Student: The target is ribosomal protein S8 from Basidiomycota: MPLHADLCTILQNASRARLRSIPIASTKDNLSILSILLQHGFIHNVVRGTQTGPSPILYTSASPAARRLWVDLKFRPDDRPVLEKMNVVSKPSRKLTMDKDELLRFATGRRAKFVKPLDMGEIGIVDCGKNGWWEVRDAIRRGYGGEVVARVS

The starting minibinder is: DEEVQRYFNFLIALLEEEMREEAKEIVKLAIKKGLVKILKEEVKEYDESIGNNELLDKFEEIEKEAKKELEQ

Tutor: Every structure here is computed, and each change in binding reflects how a prediction model rates the variant's interface, not a measurement.

Student: What happens with R6→D/E21→H/L29→F in the binder?

Tutor: The variant is inferior by the score. It reverses a charge in helix 1, and in helix 2 it removes an acid and adds an aromatic ring. The model cannot place either this variant or the starting design reliably on the target, so no contacts explain the difference. The start remains the incumbent, our best design so far.

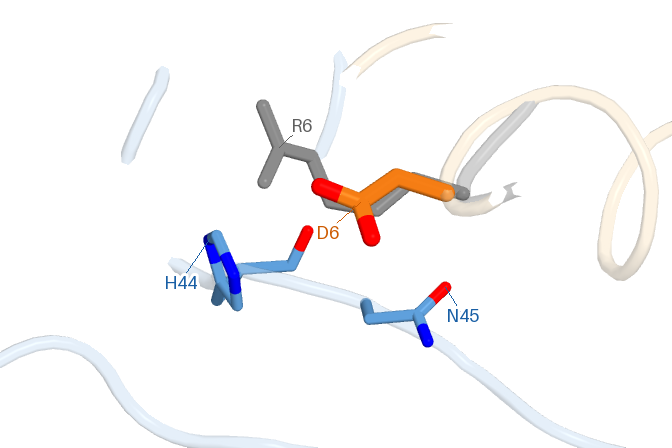
R6→D is shown near target H44 and N45, with the old side chain gray, the new one orange and target residues blue. In every panel, a dashed line is a polar contact in that particular model; a bond that most other predictions lack is treated as absent in the text.

Student: How about V4→A/M19→L/E22→L?

Tutor: The calculation disfavors it. It trims a side chain in helix 1, puts a branched one in the following loop and replaces an acid in helix 2 with a hydrophobic residue. The docking stays uncertain, and we keep the start.

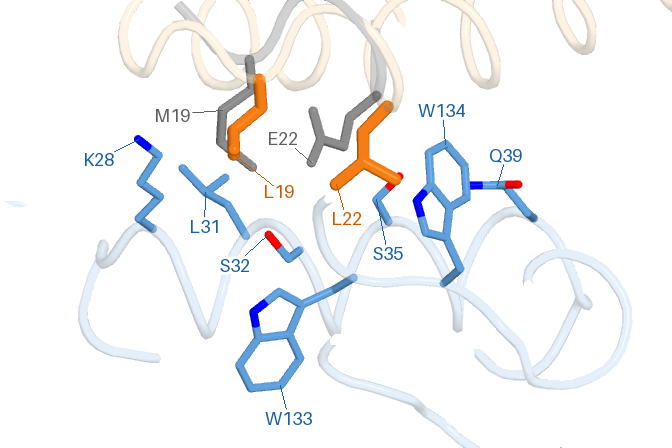
E22→L and M19→L are shown with target K28, L31, S32 and W134.

Student: And E2→A/R6→K/L29→A?

Tutor: The modelled interaction gets weaker. Binder position 6 stays positive, while the alanines remove an acid near the N-terminus and hydrophobic bulk from helix 2. With no trustworthy placement, I can't say which matters.

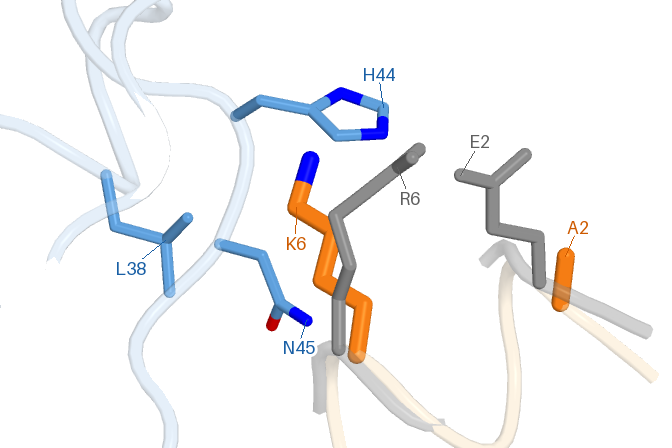
R6→K and E2→A appear beside target L38, H44 and N45.

Student: What does E21→L/E22→I do?

Tutor: It is predicted to be damaging. Making these neighboring acids in helix 2 hydrophobic does not give the binder a definite site, so neither substitution is kept.

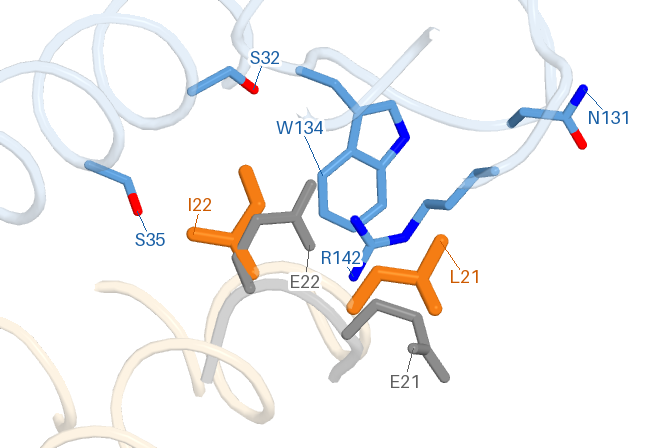
E22→I and E21→L are drawn with target S32, S35, W134 and R142.

Student: What about Q5→L/L29→Q?

Tutor: By the score, it is inferior to the start. In effect, a leucine moves from helix 2 to helix 1 and a glutamine goes the other way. The binding mode is still unresolved, so there is no structural explanation.

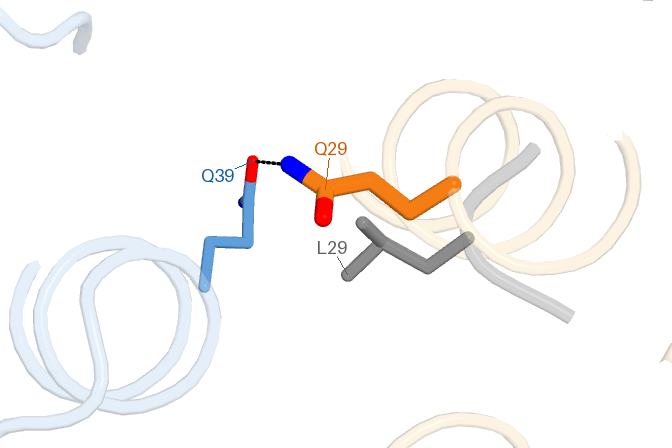
L29→Q is shown next to target Q39.

Student: How does E2→D/R6→K/I12→V fare?

Tutor: It is predicted to be tolerated, with essentially no change. These conservative substitutions in and just before helix 1 preserve charge and hydrophobic character. The placement is as uncertain as before, and the incumbent stays.

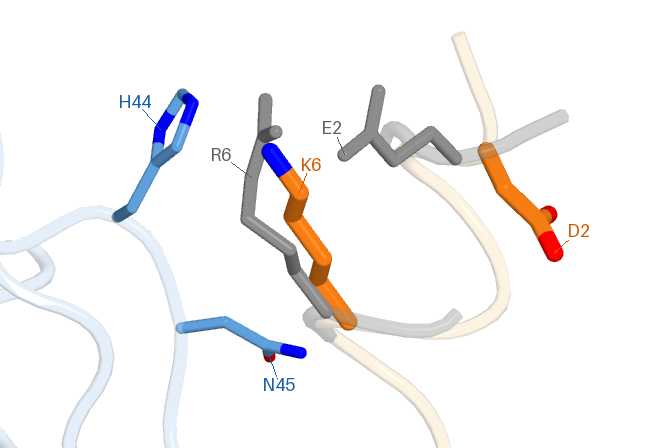
R6→K and E2→D are shown near target H44 and N45.

Student: And M19→A/L55→K?

Tutor: This variant is disfavored by the calculation. It shortens the loop methionine and puts a charge in place of a helix 4 leucine. Either could cost hydrophobic packing, but there is no reliable complex in which to check.

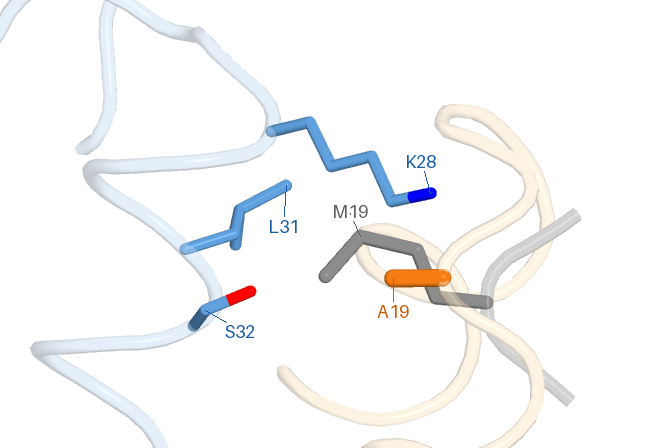
M19→A is drawn with target K28, L31 and S32.

Student: What comes of N9→R/F10→R/E25→D?

Tutor: The modelled interaction weakens. Helix 1 gains adjacent arginines, one replacing an aromatic residue, and an acid in helix 2 gets shorter. Again the model settles on no convincing site, so we continue from the start.

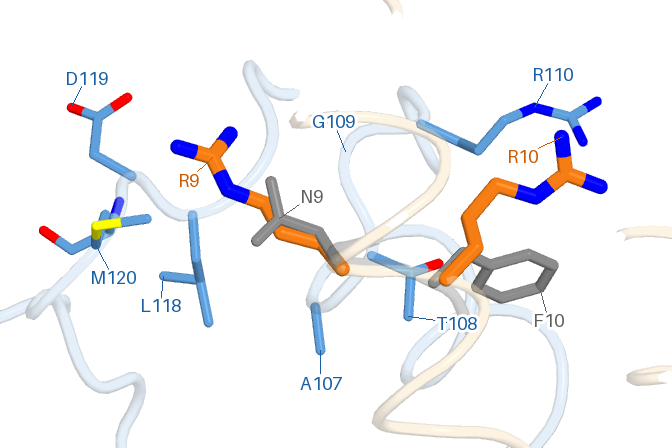
F10→R and N9→R are shown near target R110, L118, D119 and M120, with the old binder laid onto the new pose.

Student: What about F10→I/R20→Y/E22→L?

Tutor: It is far superior by the score and becomes the incumbent. Where there were no dependable contacts, there is now a defined interface. Binder I10, in helix 1, rests against S35 and L38 on a target helix and V46 on a target strand. Binder L22, in helix 2, lies against target S32 and W134. Binder Y20 makes no lasting contact with the target.

Student: Can one substitution take the credit?

Tutor: No, since they arrive together. Isoleucine may fit that largely nonpolar patch better than a broad phenylalanine ring, and leucine plausibly suits a tryptophan surface better than glutamate. But E22→L also appeared in an earlier, disfavored variant, so it does not guarantee a gain.

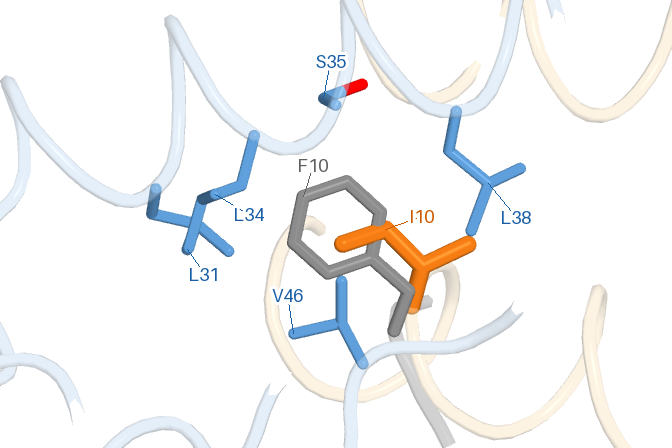
F10→I is shown among target L31, L34, S35, L38 and V46.

Student: From that incumbent, what does R6→Q/I10→R/E16→R do?

Tutor: The modelled interaction gets much weaker, and the defined docking is lost. All of these sit in helix 1. In the incumbent, binder R6 hydrogen-bonds to the backbone of target H44 and lies along H44 and N45, while binder E16 forms a salt bridge with target R48. Arginine at 16 would face a like charge, and at 10 it would push a charge against target L38 and V46. Either could contribute, as could losing R6, and none of this is kept.

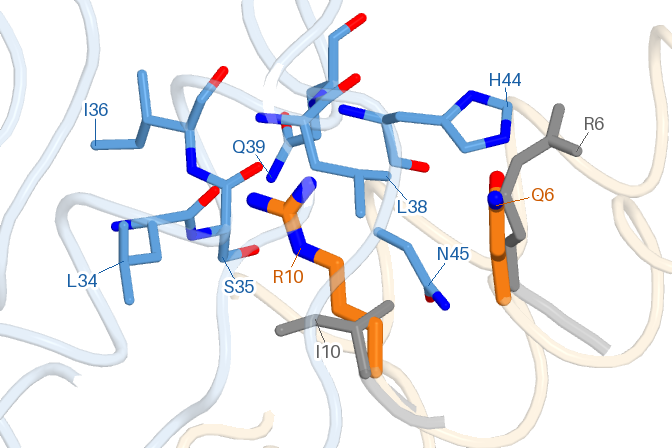
I10→R and R6→Q are shown with target S35, L38, H44 and N45, the variant being laid onto the earlier design's pose.

Student: And E2→S/A13→D/L14→Y?

Tutor: That is predicted to be severely damaging, and the model can no longer place the binder with confidence. Binder E2 only grazes target H44 in the incumbent, so I suspect the helix 1 substitutions more. Binder A13 fits against target L31 and R48, and binder L14 against target L31 and S35. Aspartate might seem a partner for R48, but it would also bring a charge beside L31, and tyrosine may be too bulky for its spot.

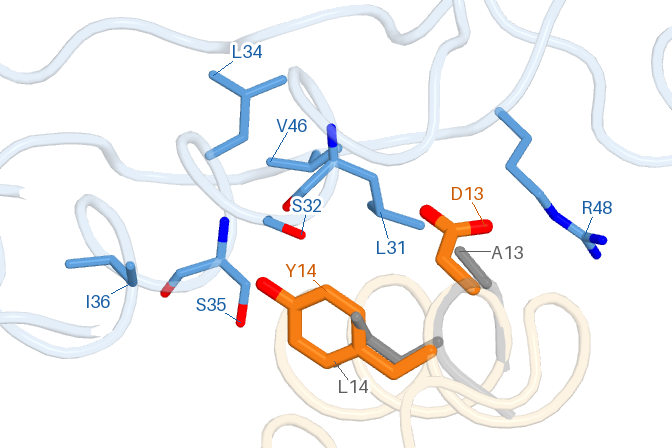
A13→D and L14→Y are shown with target L31, S35, V46 and R48, the variant being laid onto the earlier design's pose.

Student: How does L14→I/K24→F/L29→V compare?

Tutor: The calculation strongly disfavors it. Binder I14 still touches target L31 but loses S35, and the shorter V29 no longer reaches target Q39. Position 24 in helix 2 has no persistent target contact as either residue. Elsewhere, binder Y7 comes away from target L38, and binder L22 from target W134. This suggests that side-chain shape and reach matter even when the replacement is still hydrophobic.

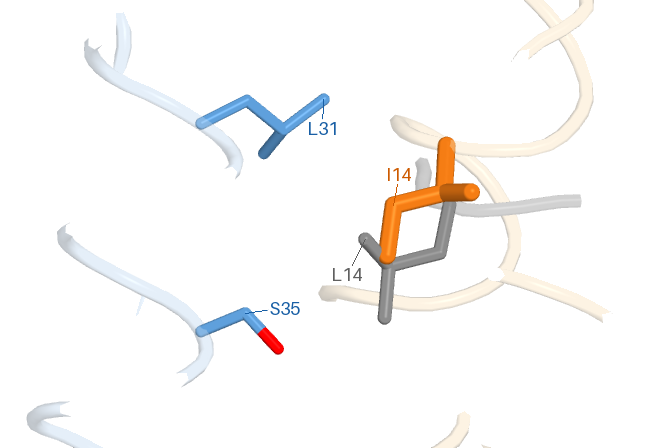
L14→I is drawn with target L31 and S35.

Student: What is the result for N9→S/E16→N/I26→V?

Tutor: It is inferior to the incumbent by the score. Binder N9 hydrogen-bonds to target N45, whereas serine bonds to the backbone of target V46. Neutral N16 gives up the salt bridge and only brushes target R48. In helix 2, binder I26 lightly touches target S35, L38 and Q39, and valine falls short of L38. The lost charge pair is a plausible cause, though it isn't isolated.

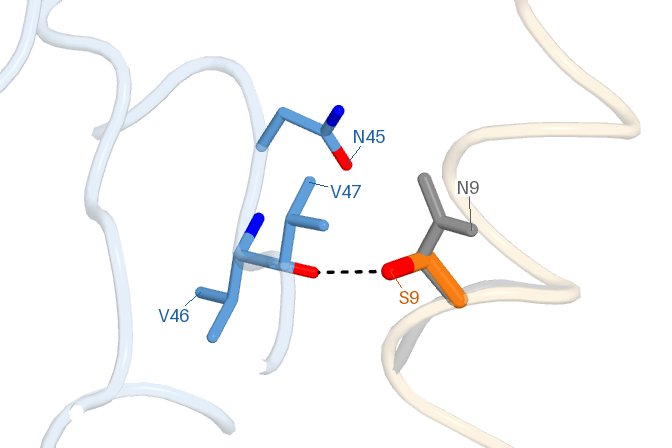
N9→S is shown beside target N45, V46 and V47.

Student: And M19→L/E42→K?

Tutor: This pair is predicted to be advantageous, and it becomes the incumbent. In the binder loop, M19 touches target K28, L31 and S32, while leucine keeps only L31. Position 42, in helix 3, stays clear of the target with either charge. The contacts therefore don't explain the gain. Leucine might sit more neatly against L31, or the charge reversal might act indirectly.

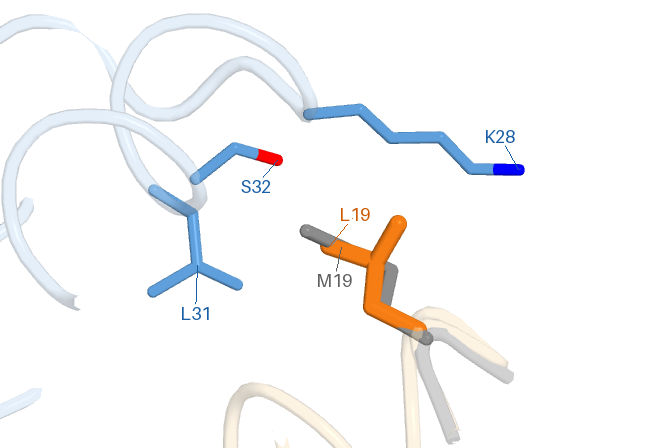
M19→L is shown with target K28, L31 and S32.

Student: What happens with R6→H/L14→H/E21→I?

Tutor: The modelled interaction becomes far weaker. Binder H6 preserves the arginine's contacts with target H44 and N45, including the backbone hydrogen bond. Binder H14 stays against target L31 and S35 and adds a hydrogen bond to S35. Binder I21 still touches target W134 but cannot form the glutamate's salt bridge to target R142. Meanwhile binder L22 loses target W134, and binder L19 gains target K28. The missing salt bridge and a polar ring beside L31 may outweigh the additions, so the incumbent stands.

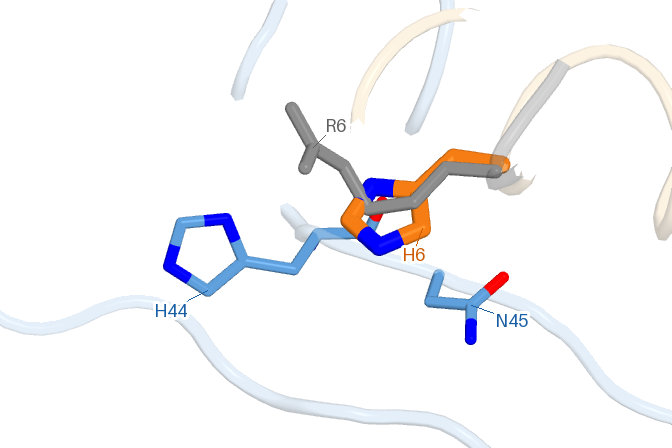
R6→H is drawn next to target H44 and N45.

Student: What about K33→D/N52→S/L55→N?

Tutor: The score is about level with the incumbent's. These positions, in helix 2, a loop and helix 4, don't engage the target before or after, which probably explains the tolerance. Binder Y7 does lose its contact with target L38, so that contact alone seems dispensable. The substitutions are not carried forward.

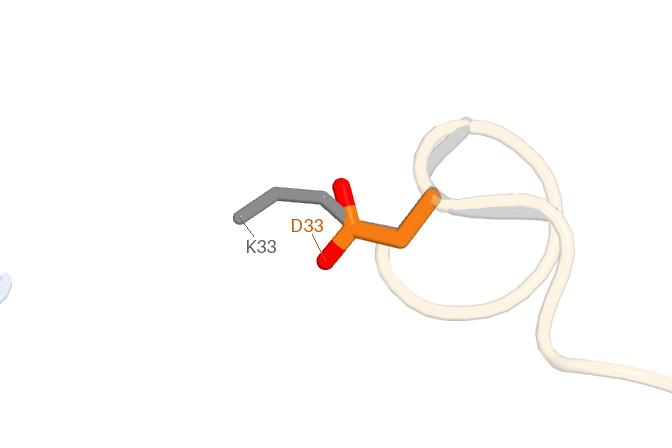
K33→D is shown, with no target residue close enough to be drawn.

Student: And V27→I/K64→E/E71→S?

Tutor: The calculation finds it roughly neutral, so the incumbent stays. Binder position 27 in helix 2 and positions 64 and 71 in helix 4 have no regular target partners in either form. Even a charge reversal seems to matter little here.

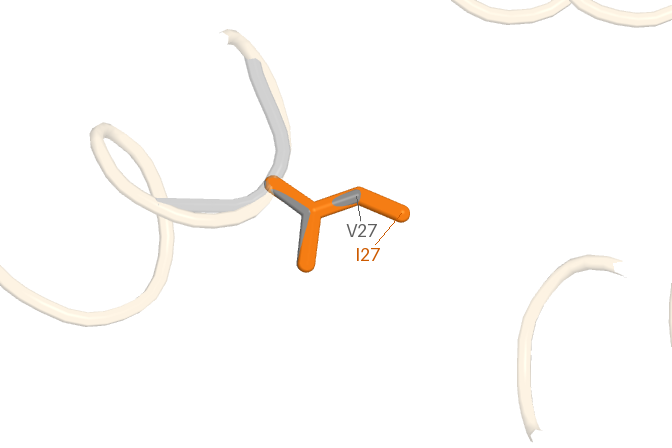
V27→I is shown, with no target residue within drawing range.

Student: How does L14→W/L22→F do?

Tutor: It is far inferior by the score. Binder W14 keeps target L31 and S35 and gains a hydrogen bond to S35. Binder F22 keeps target S32 but trades W134 for S35, I36 and Q39. Binder L19 picks up target K28, yet binder R6 loses both its hydrogen bond and its packing with target H44, and binder Y7 loses target L38. My inference is that the larger rings shift the binder, disturbing contacts farther along helix 1.

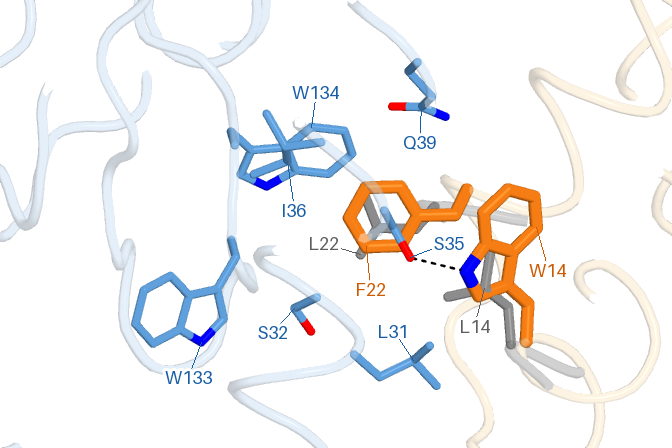
L22→F and L14→W are shown with target L31, S32, S35, I36, Q39 and W134.

Student: Which design is best overall?

Tutor: The incumbent carrying F10→I/M19→L/R20→Y/E22→L/E42→K. It is far superior to the start by the score, and its interface is predicted with confidence.

Its sequence is: DEEVQRYFNILIALLEEELYELAKEIVKLAIKKGLVKILKEKVKEYDESIGNNELLDKFEEIEKEAKKELEQ

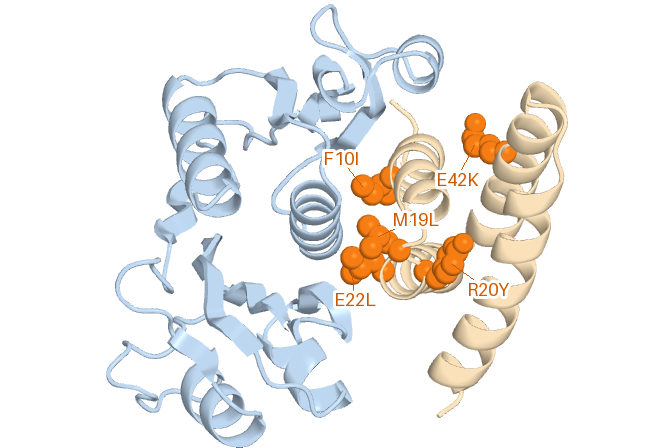
The final complex is shown with the target pale blue, the binder pale orange and the side chains that differ from the start as orange spheres.

Student: So what does this target want from a binder?

Tutor: The predictions favor compact nonpolar side chains against the target helix bearing L31, S32, S35, L38 and Q39, and against nearby V46 and W134. On the binder, that means isoleucine at 10, alanine at 13 and leucine at 14, 19, 22 and 29.

Around that center, they favor acids facing the target's arginines: binder E16 pairs with target R48, and binder E21 and E25 pair with target R142 while resting on W134. Hydrogen bonds line the target strand, with binder D1 and R6 reaching target H44, binder N9 reaching target N45 and binder Y46 reaching target R48. Binder K28 sits near the like charge of target R142, but no variant tests changing it.

Every variant changes several residues, so the cautions are inferences. The predictions argue against charges at binder positions 10 and 13, large rings at 14 and 22, shortening 29, and removing the acids at 16 and 21. Position 14 looks especially selective: variants with tyrosine, isoleucine, histidine or tryptophan there are all strongly disfavored, even when they gain a hydrogen bond to target S35.